# Fitting a minibinder to a LysR substrate-binding domain

The surface covered by this 68-residue minibinder combined helices, strands and loops, with hydrophobic side chains lying among polar and charged ones. It belonged to a LysR substrate-binding domain-containing protein from Acetobacter nitrogenifigens.

Target sequence: MFLTYAHRHVSLRLEDGQFEFLTVASDQAIPVVAPELVVDDIRHDGRSVLASAIAGELTLPYASYGGESFFGLALRRLFDLSPSFRRTTVHENSIAHGLKAICMSGGGVCWLPRSLVAAELASGALVQASTDPRWILDLDIRLYRAAEGGKSAVAASLWDRARRLATR

Starting binder: MLEALVKLLDLSIEEVENGKFDPSPEDLNVLKELFSGYEGHDFDKDPYLSPEAKKAAKKILKYIKEHQ

Predicted structure:
């Protein structure tokens, strides 16, 4: 039994009929960056760097999930539907917590779950590189279980609770 | 993600504590899988968690650490 992010237009690599799921919540992956980003020894306002990269005025350092991860596939689709921006991939990590650390140290822009960065957004340790909905990835949070369930009372109780939440 | 996890586990913690003295090894594995990657999370600074959810999350993580 596990929770994971999902997107209606991105397939997860799960075997058909081996798992069932409930959608229990939503989240968003948002473009975040340090409040000041240094590129080629020039200081940039983190809130403006994505617009500058779209205008071709900046090659934006980008911390990527990698092309085969769920987030990497979902973001590639988002980027294909959005204006081009100049970027260079400076780091790759399939785990959002690893990318958060790079982003907070001024390594570049990253798309991170809003729920993962809520405290840093509130404190100003991170800022949004854009608030334009075109750059925001809507996410489902799904609870998965094996179709052939185990004996865990905790897992059964969680599934029943998740089913009630999903019917709201 | 963490808010959804803690909300679900908050109710499960009450059931485990009220209904059982010892959770099964399978229950512990479910809890470990669900909580993977949150051991260092600062629950006190999370603006999305209720006070009850923060307490439940800390309690679950402490329990998992004690039974590793």
């Amino acid at each position: 039994m596990f929770l994971t992010y999902a997107h209606r237009h991105v397939s997860l690599r799960l075997e058909d009929g081996q798992f069932e799921f409930l959608t229990v919540a939503s989240d968003q992956a948002i473009p975040v960056v340090a409040p000041e980003l240094v590129v080629d020894d020039i200081r940039h306002d983190g809130r403006s760097v994505l617009a500058s990269a779209i205008a071709g005025e900046l090659t934006l350092p980008y911390a990527s999930y990698g092309g085969e991860s769920f987030f990497g596939l979902a973001l590639r689709r988002l980027f294909d539907l959005s204006p081009s921006f100049r970027r260079t991939t400076v780091h790759e990590n399939s785990i959002a917590h690893g990318l958060k650390a790079i982003c907070m140290s001024g390594g570049g822009v990253c798309w991170l779950p809003r729920s993962l960065v809520a405290a840093e957004l509130a404190s100003g340790a991170l800022v949004q590189a854009s608030t334009d909905p075109r750059w925001i990835l809507d996410l489902d949070i799904r609870l998965y279980r094996a179709a052939e369930g185990g004996k865990s009372a905790v897992a059964a109780s969680l599934w029943d609770r998740a089913r009630r939440l999903a019917t709201r | 993600m963490l808010e959804a996890l803690v909300k679900l586990l908050d109710l499960s913690i009450e059931e485990v504590e009220n209904g059982k003295f010892d959770p099964s090894p399978e229950d512990l594995n479910v809890l470990k899988e669900l909580f993977s990657g949150y051991e260092g999370h600062d629950f006190d600074k999370d603006p999305y968690l209720s006070p009850e959810a923060k307490k439940a999350a800390k309690k679950i993580l402490k329990y998992i650490k004690e039974h590793q």

Every structure and every verdict on binding came from computation rather than measurement. Each variant was made from the best design so far, called the reference, and compared with it.

## Variant 1: position 11

Against the starting binder, L to G at position 11 was predicted to be better. The start could not be placed reliably on the target, whereas this variant could. The glycine, in helix 1, made no lasting contact, so the contacts did not explain the gain, though leucine's bulk may have been in the way. G11 was kept.

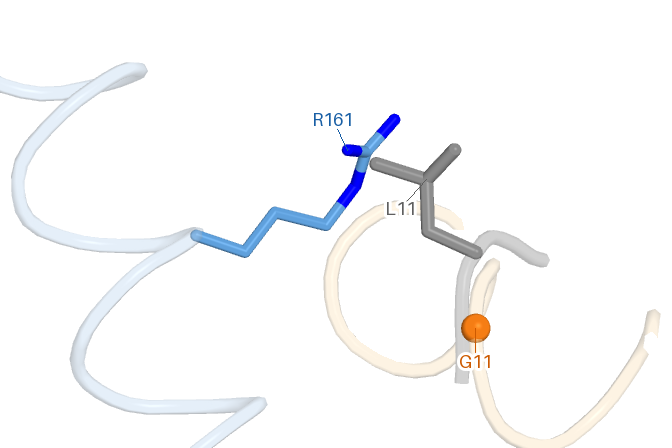
L to G at position 11 near target R161, with the old side chain gray, the new residue orange and the target blue. Each close-up shows one of several predicted models, with close polar atoms joined by dashes; the text counts only contacts that most of the models share.

## Variant 2: positions 4, 5, 10 and 27

For A to E at position 4, L to I at 5, D to I at 10 and D to E at 27, the prediction was greatly reduced binding. In the reference, binder A4 and L5 lay against target strands, D10 formed a salt bridge with target R161, and D27 hydrogen-bonded to target residues 152 to 154. The variant had no dependable placement, and no single replacement could be blamed.

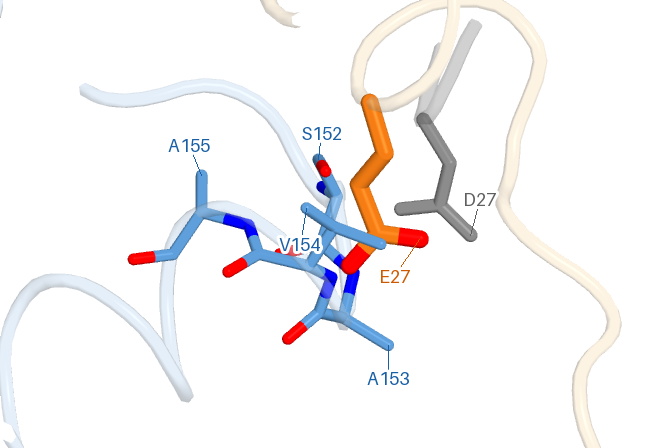
D to E at position 27, laid onto the earlier pose beside target S152 to A155.

## Variant 3: position 34

Bearing L to F at position 34, the binder was predicted to bind far less strongly. The leucine, in helix 2, had rested against target M1 and F2. With phenylalanine no convincing complex emerged, suggesting that a broad, rigid ring did not fit there.

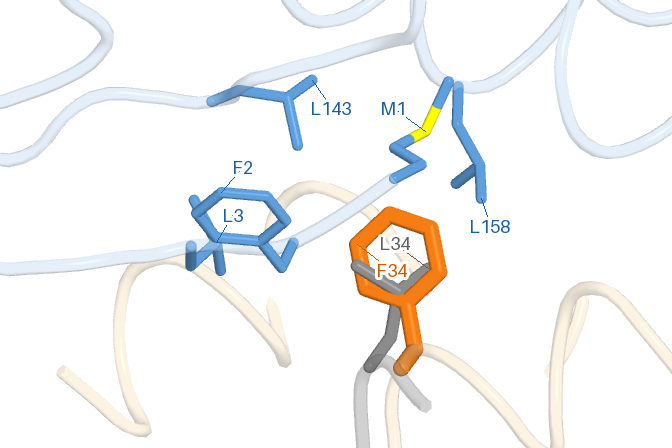
L to F at position 34 near target M1, F2, L143 and L158.

## Variant 4: positions 3, 30, 33 and 34

Together, E to V at position 3, V to A at 30, E to Q at 33 and L to I at 34 were computed to be far worse. Binder E3 had no regular partner, but the other three all met target M1. Reshaping that patch may explain why the model could no longer place the binder reliably.

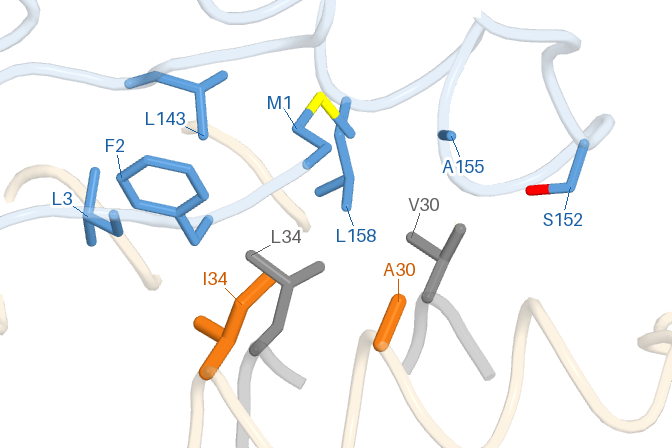
L to I at position 34 and V to A at 30 near target M1, F2 and A155.

## Variant 5: positions 27 and 48

D to N at position 27 with Y to N at 48 was predicted to enhance binding greatly. Binder N27 retained the aspartate's hydrogen bonds. The larger contact change came in a binder loop, where Y48 had simply leaned on target A118. N48 hydrogen-bonded to target E120 and the backbone of L116, A118 and A119. A small amide that both donates and accepts hydrogen bonds probably suited this site, although the two replacements were not separated here. Both were kept.

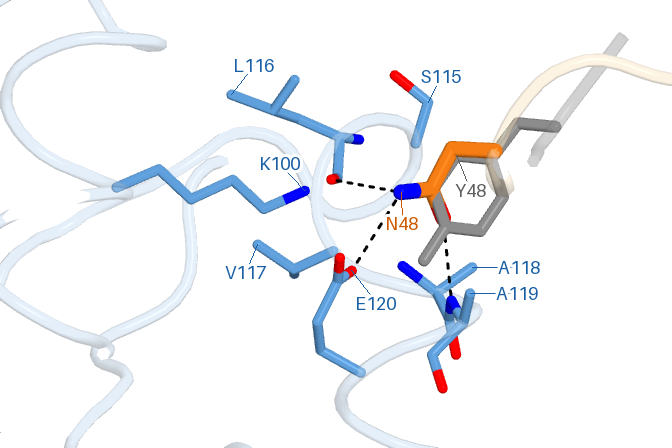
Y to N at position 48 beside target S115 to E120, with the old binder laid onto the new pose.

## Variant 6: positions 7, 12, 21 and 34

With K to E at position 7, S to A at 12, F to I at 21 and L to M at 34, the binder was expected to bind more strongly. Binder E7 met target L165, A12 met target L158, and I21 added target A153 to its contact with V154. Binder M34 held target M1 and F2 while also reaching L143 and L158, perhaps thanks to its flexible, unbranched chain. All four shared the credit and were carried forward.

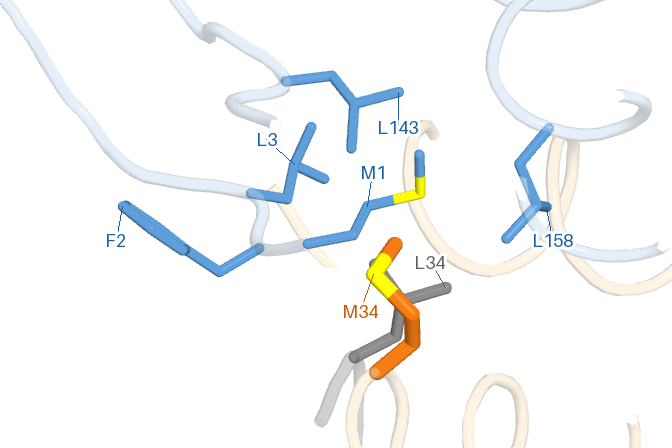
L to M at position 34 among target M1, F2, L143 and L158.

## Variant 7: positions 7, 12, 27 and 48

Against the reference, E to K at position 7, A to S at 12, N to E at 27 and N to Y at 48 were predicted to be far worse. Binder E27 kept only the hydrogen bond to target A153. Y48 turned to target H97 and K100, giving up asparagine's backbone bonds. Disturbing both polar networks plausibly outweighed the new bonds from binder S12.

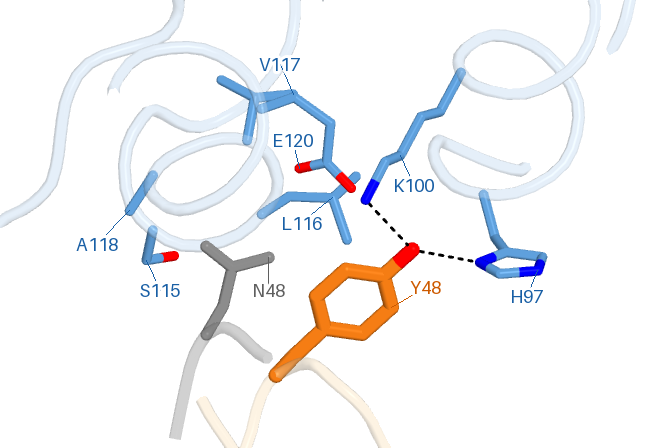
N to Y at position 48 near target H97, K100 and L116.

## Variant 8: position 48

The prediction for N to F at position 48 was sharply reduced binding. Phenylalanine lay against target A118, but its ring could supply none of the amide's hydrogen bonds. This lone replacement was direct evidence that binder N48 mattered in the model.

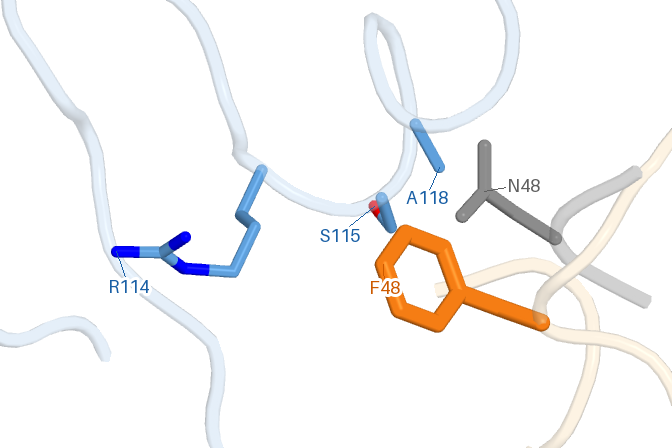
N to F at position 48 near target R114, S115 and A118, with the old binder laid onto the new pose.

## Variant 9: position 9

Carrying L to Y at position 9, the binder was predicted to bind much less strongly. Both residues touched target L158 from helix 1, but binder M34 lost that partner, and G11 and E15 lost interactions with target R161. The larger ring may have disturbed the surrounding fit.

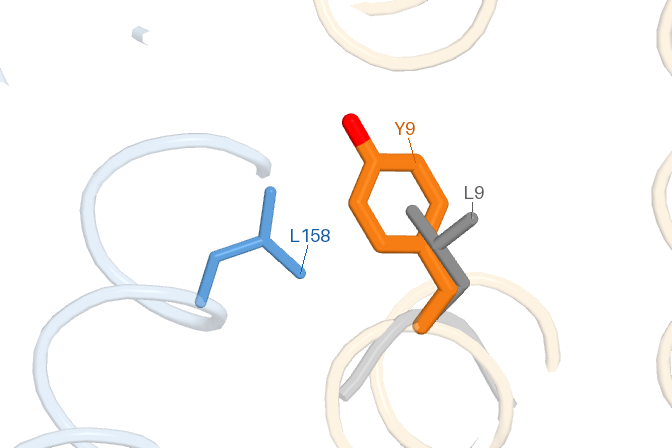
L to Y at position 9 beside target L158.

## Variant 10: position 4

A to I at position 4 was computed to be better than the reference. Alanine had only grazed target L3, V24 and A25. Isoleucine packed against target L3, A25 and L165, apparently filling hydrophobic space between the strands and a helix. This became the reference.

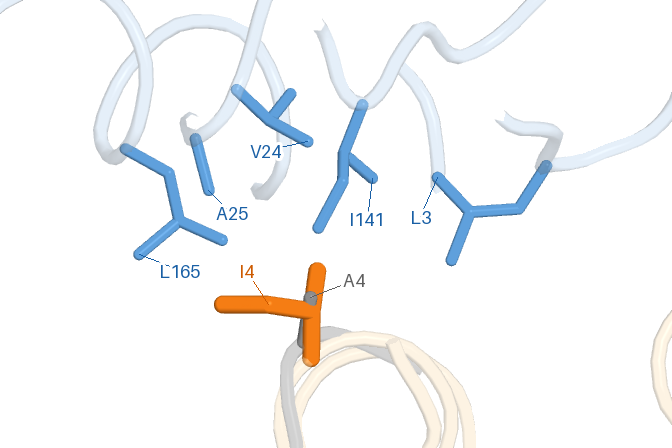
A to I at position 4 among target L3, A25 and L165.

## Variant 11: positions 4, 8, 12 and 27

I to Y at position 4, L to F at 8, A to S at 12 and N to M at 27 were predicted to reduce binding greatly. The binder shifted, Y4 lost target A25 and L165, and M27 lacked asparagine's hydrogen bonds. Crowding by the rings, the missing bonds, or both could have been responsible.

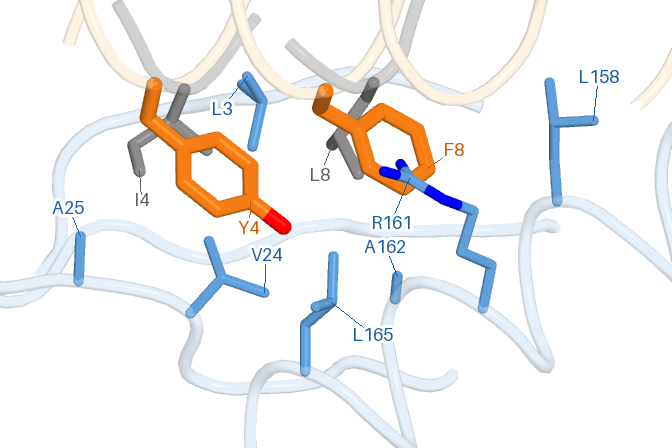
L to F at position 8 and I to Y at 4 near target L3, V24, R161 and L165.

## Variant 12: positions 8 and 30

With L to Q at position 8 and V to Y at 30, modelled binding was much weaker. Glutamine bonded to the backbone of target A162 but gave up leucine's hydrophobic contact with target L165. Tyrosine added target M1 and S152, yet may have crowded binder M34, which lost target F2 and L143.

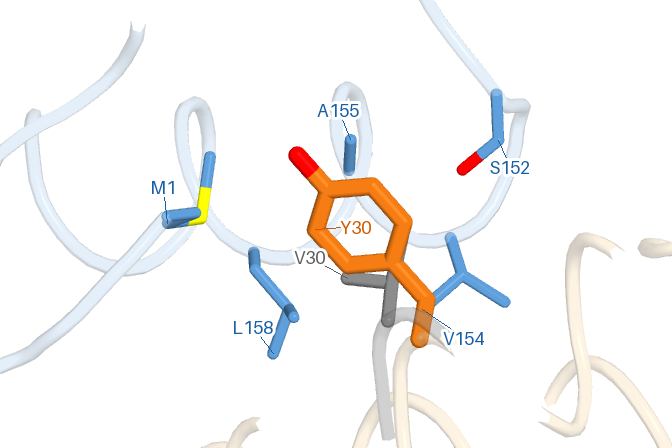
V to Y at position 30 near target M1, S152, V154 and A155.

## Variant 13: position 24

S to T at position 24 was predicted to be roughly equivalent to the reference. Neither residue in this binder loop engaged the target consistently, so the extra methyl probably had little to affect. Serine stayed.

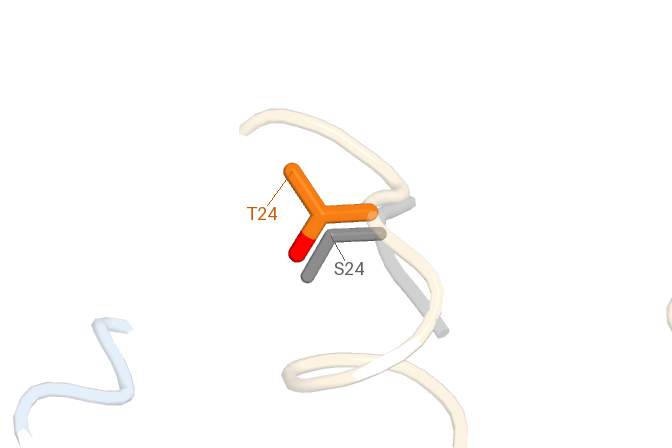
S to T at position 24, with no target residue close enough to draw.

## Variant 14: position 27

For N to W at position 27, the computed verdict was a large drop in binding. Tryptophan still touched target V154, but the hydrogen bonds to target S152 and the backbone of A153 and V154 disappeared. Backbone NH groups at the start of a helix need an acceptor, which tryptophan's side chain lacks, and that likely contributed.

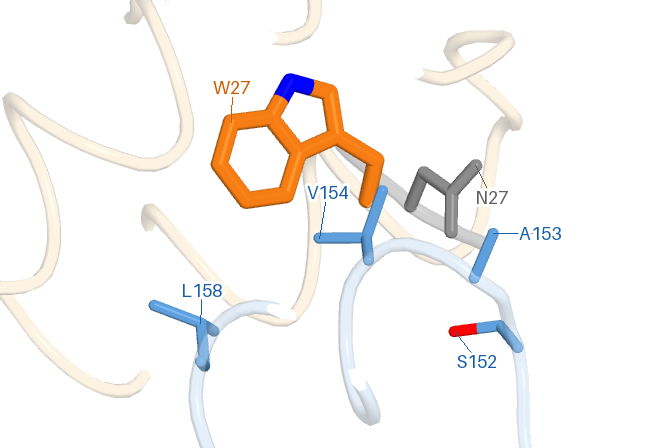
N to W at position 27 beside target S152, A153 and V154.

## Variant 15: positions 7, 16, 33 and 48

Bearing E to N at position 7, V to Y at 16, E to V at 33 and N to R at 48, the binder was expected to bind far more weakly. The first three positions had only brushed the target. That made binder R48 the likeliest cause, since it rested on target L116 without any of asparagine's hydrogen bonds.

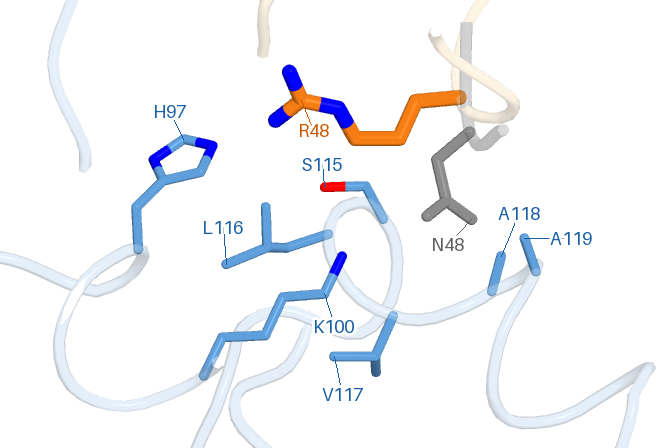
N to R at position 48 near target K100, L116 and A118.

## Variant 16: position 9

Compared with the reference, L to W at position 9 was predicted to be far worse. Tryptophan kept target L158 and added V154, while binder M34 lost target F2. As with tyrosine, a large ring seemed to unsettle nearby packing.

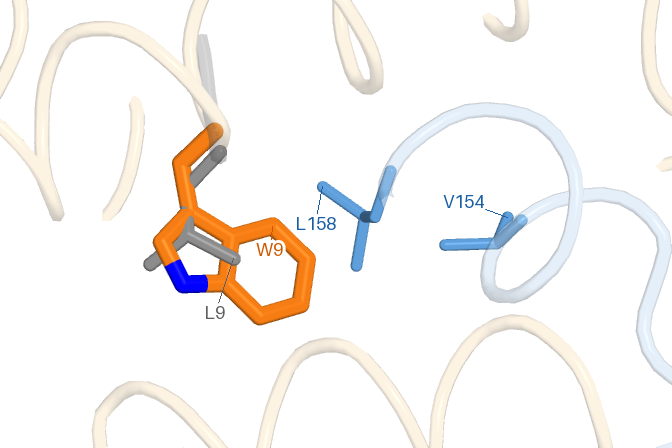
L to W at position 9 beside target V154 and L158.

## Variant 17: positions 1, 11, 31 and 48

M to I at position 1, G to K at 11, L to I at 31 and N to W at 48 drew a prediction of greatly reduced binding. Both isoleucines kept their predecessors' contacts. Binder K11, however, brought a positive charge close to target R161, and W48 forfeited the hydrogen bonds around target A118. Either could have been costly.

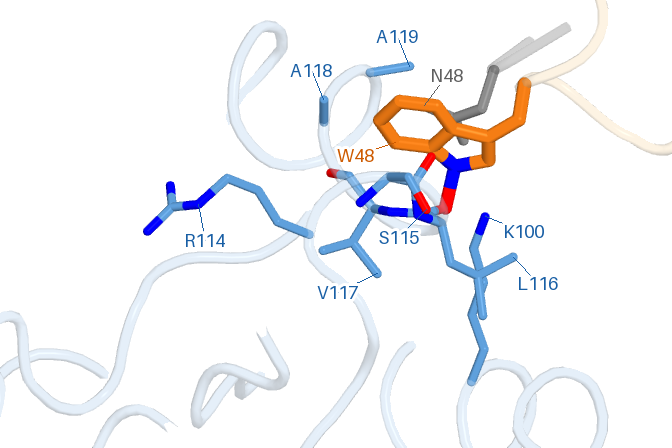
N to W at position 48 near target K100 and R114 to A119.

## Variant 18: positions 1 and 9

With M to F at position 1 and L to H at 9, the binder was predicted to bind less strongly. Phenylalanine covered target L3, T4, Y5 and I141 as methionine had. The more polar histidine only skimmed target L158, and binder M34 lost target F2 and L158, suggesting looser hydrophobic packing.

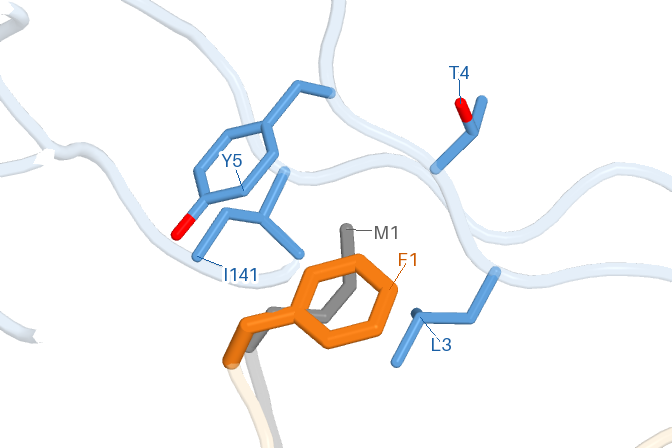
M to F at position 1 against target L3, T4, Y5 and I141.

## Variant 19: positions 5 and 46

L to W at position 5 with D to E at 46 was computed to be worse. Tryptophan met only target L3, as leucine had, and the previously unengaged loop position 46 just reached target H97. Binder M34 lost target F2 and L143, possibly because of the added bulk at position 5.

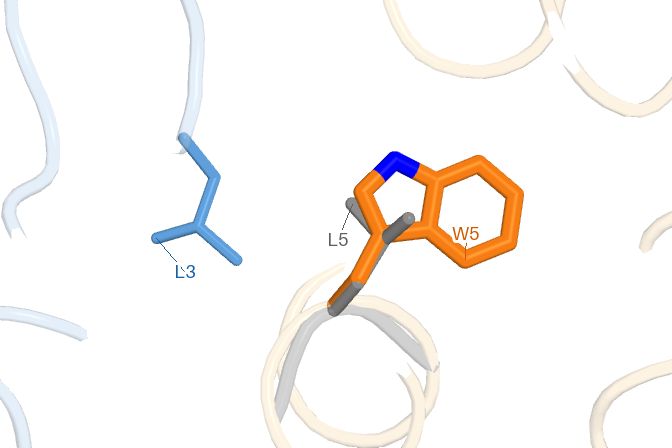
L to W at position 5 beside target L3.

## What this target wants from a binder

The best design was variant 10, predicted to be far better than the start and to form a well-defined interface. It carried the new residues I4, E7, G11, A12, I21, N27, M34 and N48.

Final binder: MLEILVELLDGAIEEVENGKIDPSPENLNVLKEMFSGYEGHDFDKDPNLSPEAKKAAKKILKYIKEHQ

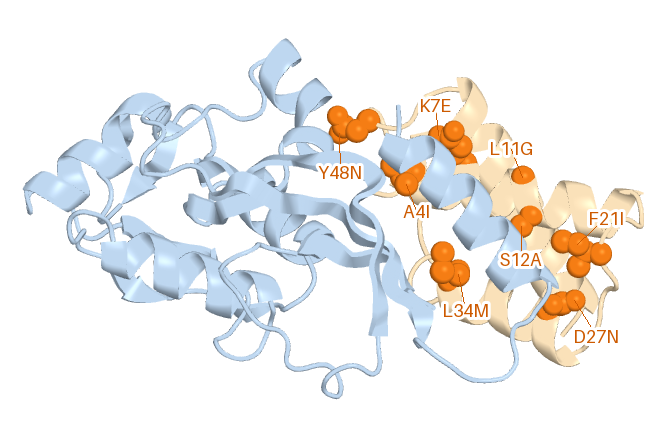
The final complex, with the target pale blue, the binder pale orange and side chains that differ from the start as orange spheres.

The predictions favored a hydrophobic face of moderately sized side chains. Binder M1, I4 and L5 covered the strands around target L3. Binder L8, L9 and A12 followed the target helix bearing L158 and L165, while binder I21, V30 and L31 gathered around target V154. Flexible M34 spanned target M1, F2, L143 and L158. Beside target R161, the preferred design had a tiny residue at position 11 and an acidic one at 15.

They also favored two small amides able to bond to the target's backbone: N27 at target residues 152 to 154, and N48 at 116 to 120. Every variant that replaced either asparagine was predicted to be far worse.

The clearest things to avoid, each shown by a lone replacement, were aromatic rings at positions 9, 27, 34 and 48. Rings at 4, 5, 8 and 30, a polar residue at 8 and a positive charge at 11 also looked unfavorable, but were seen only alongside other replacements.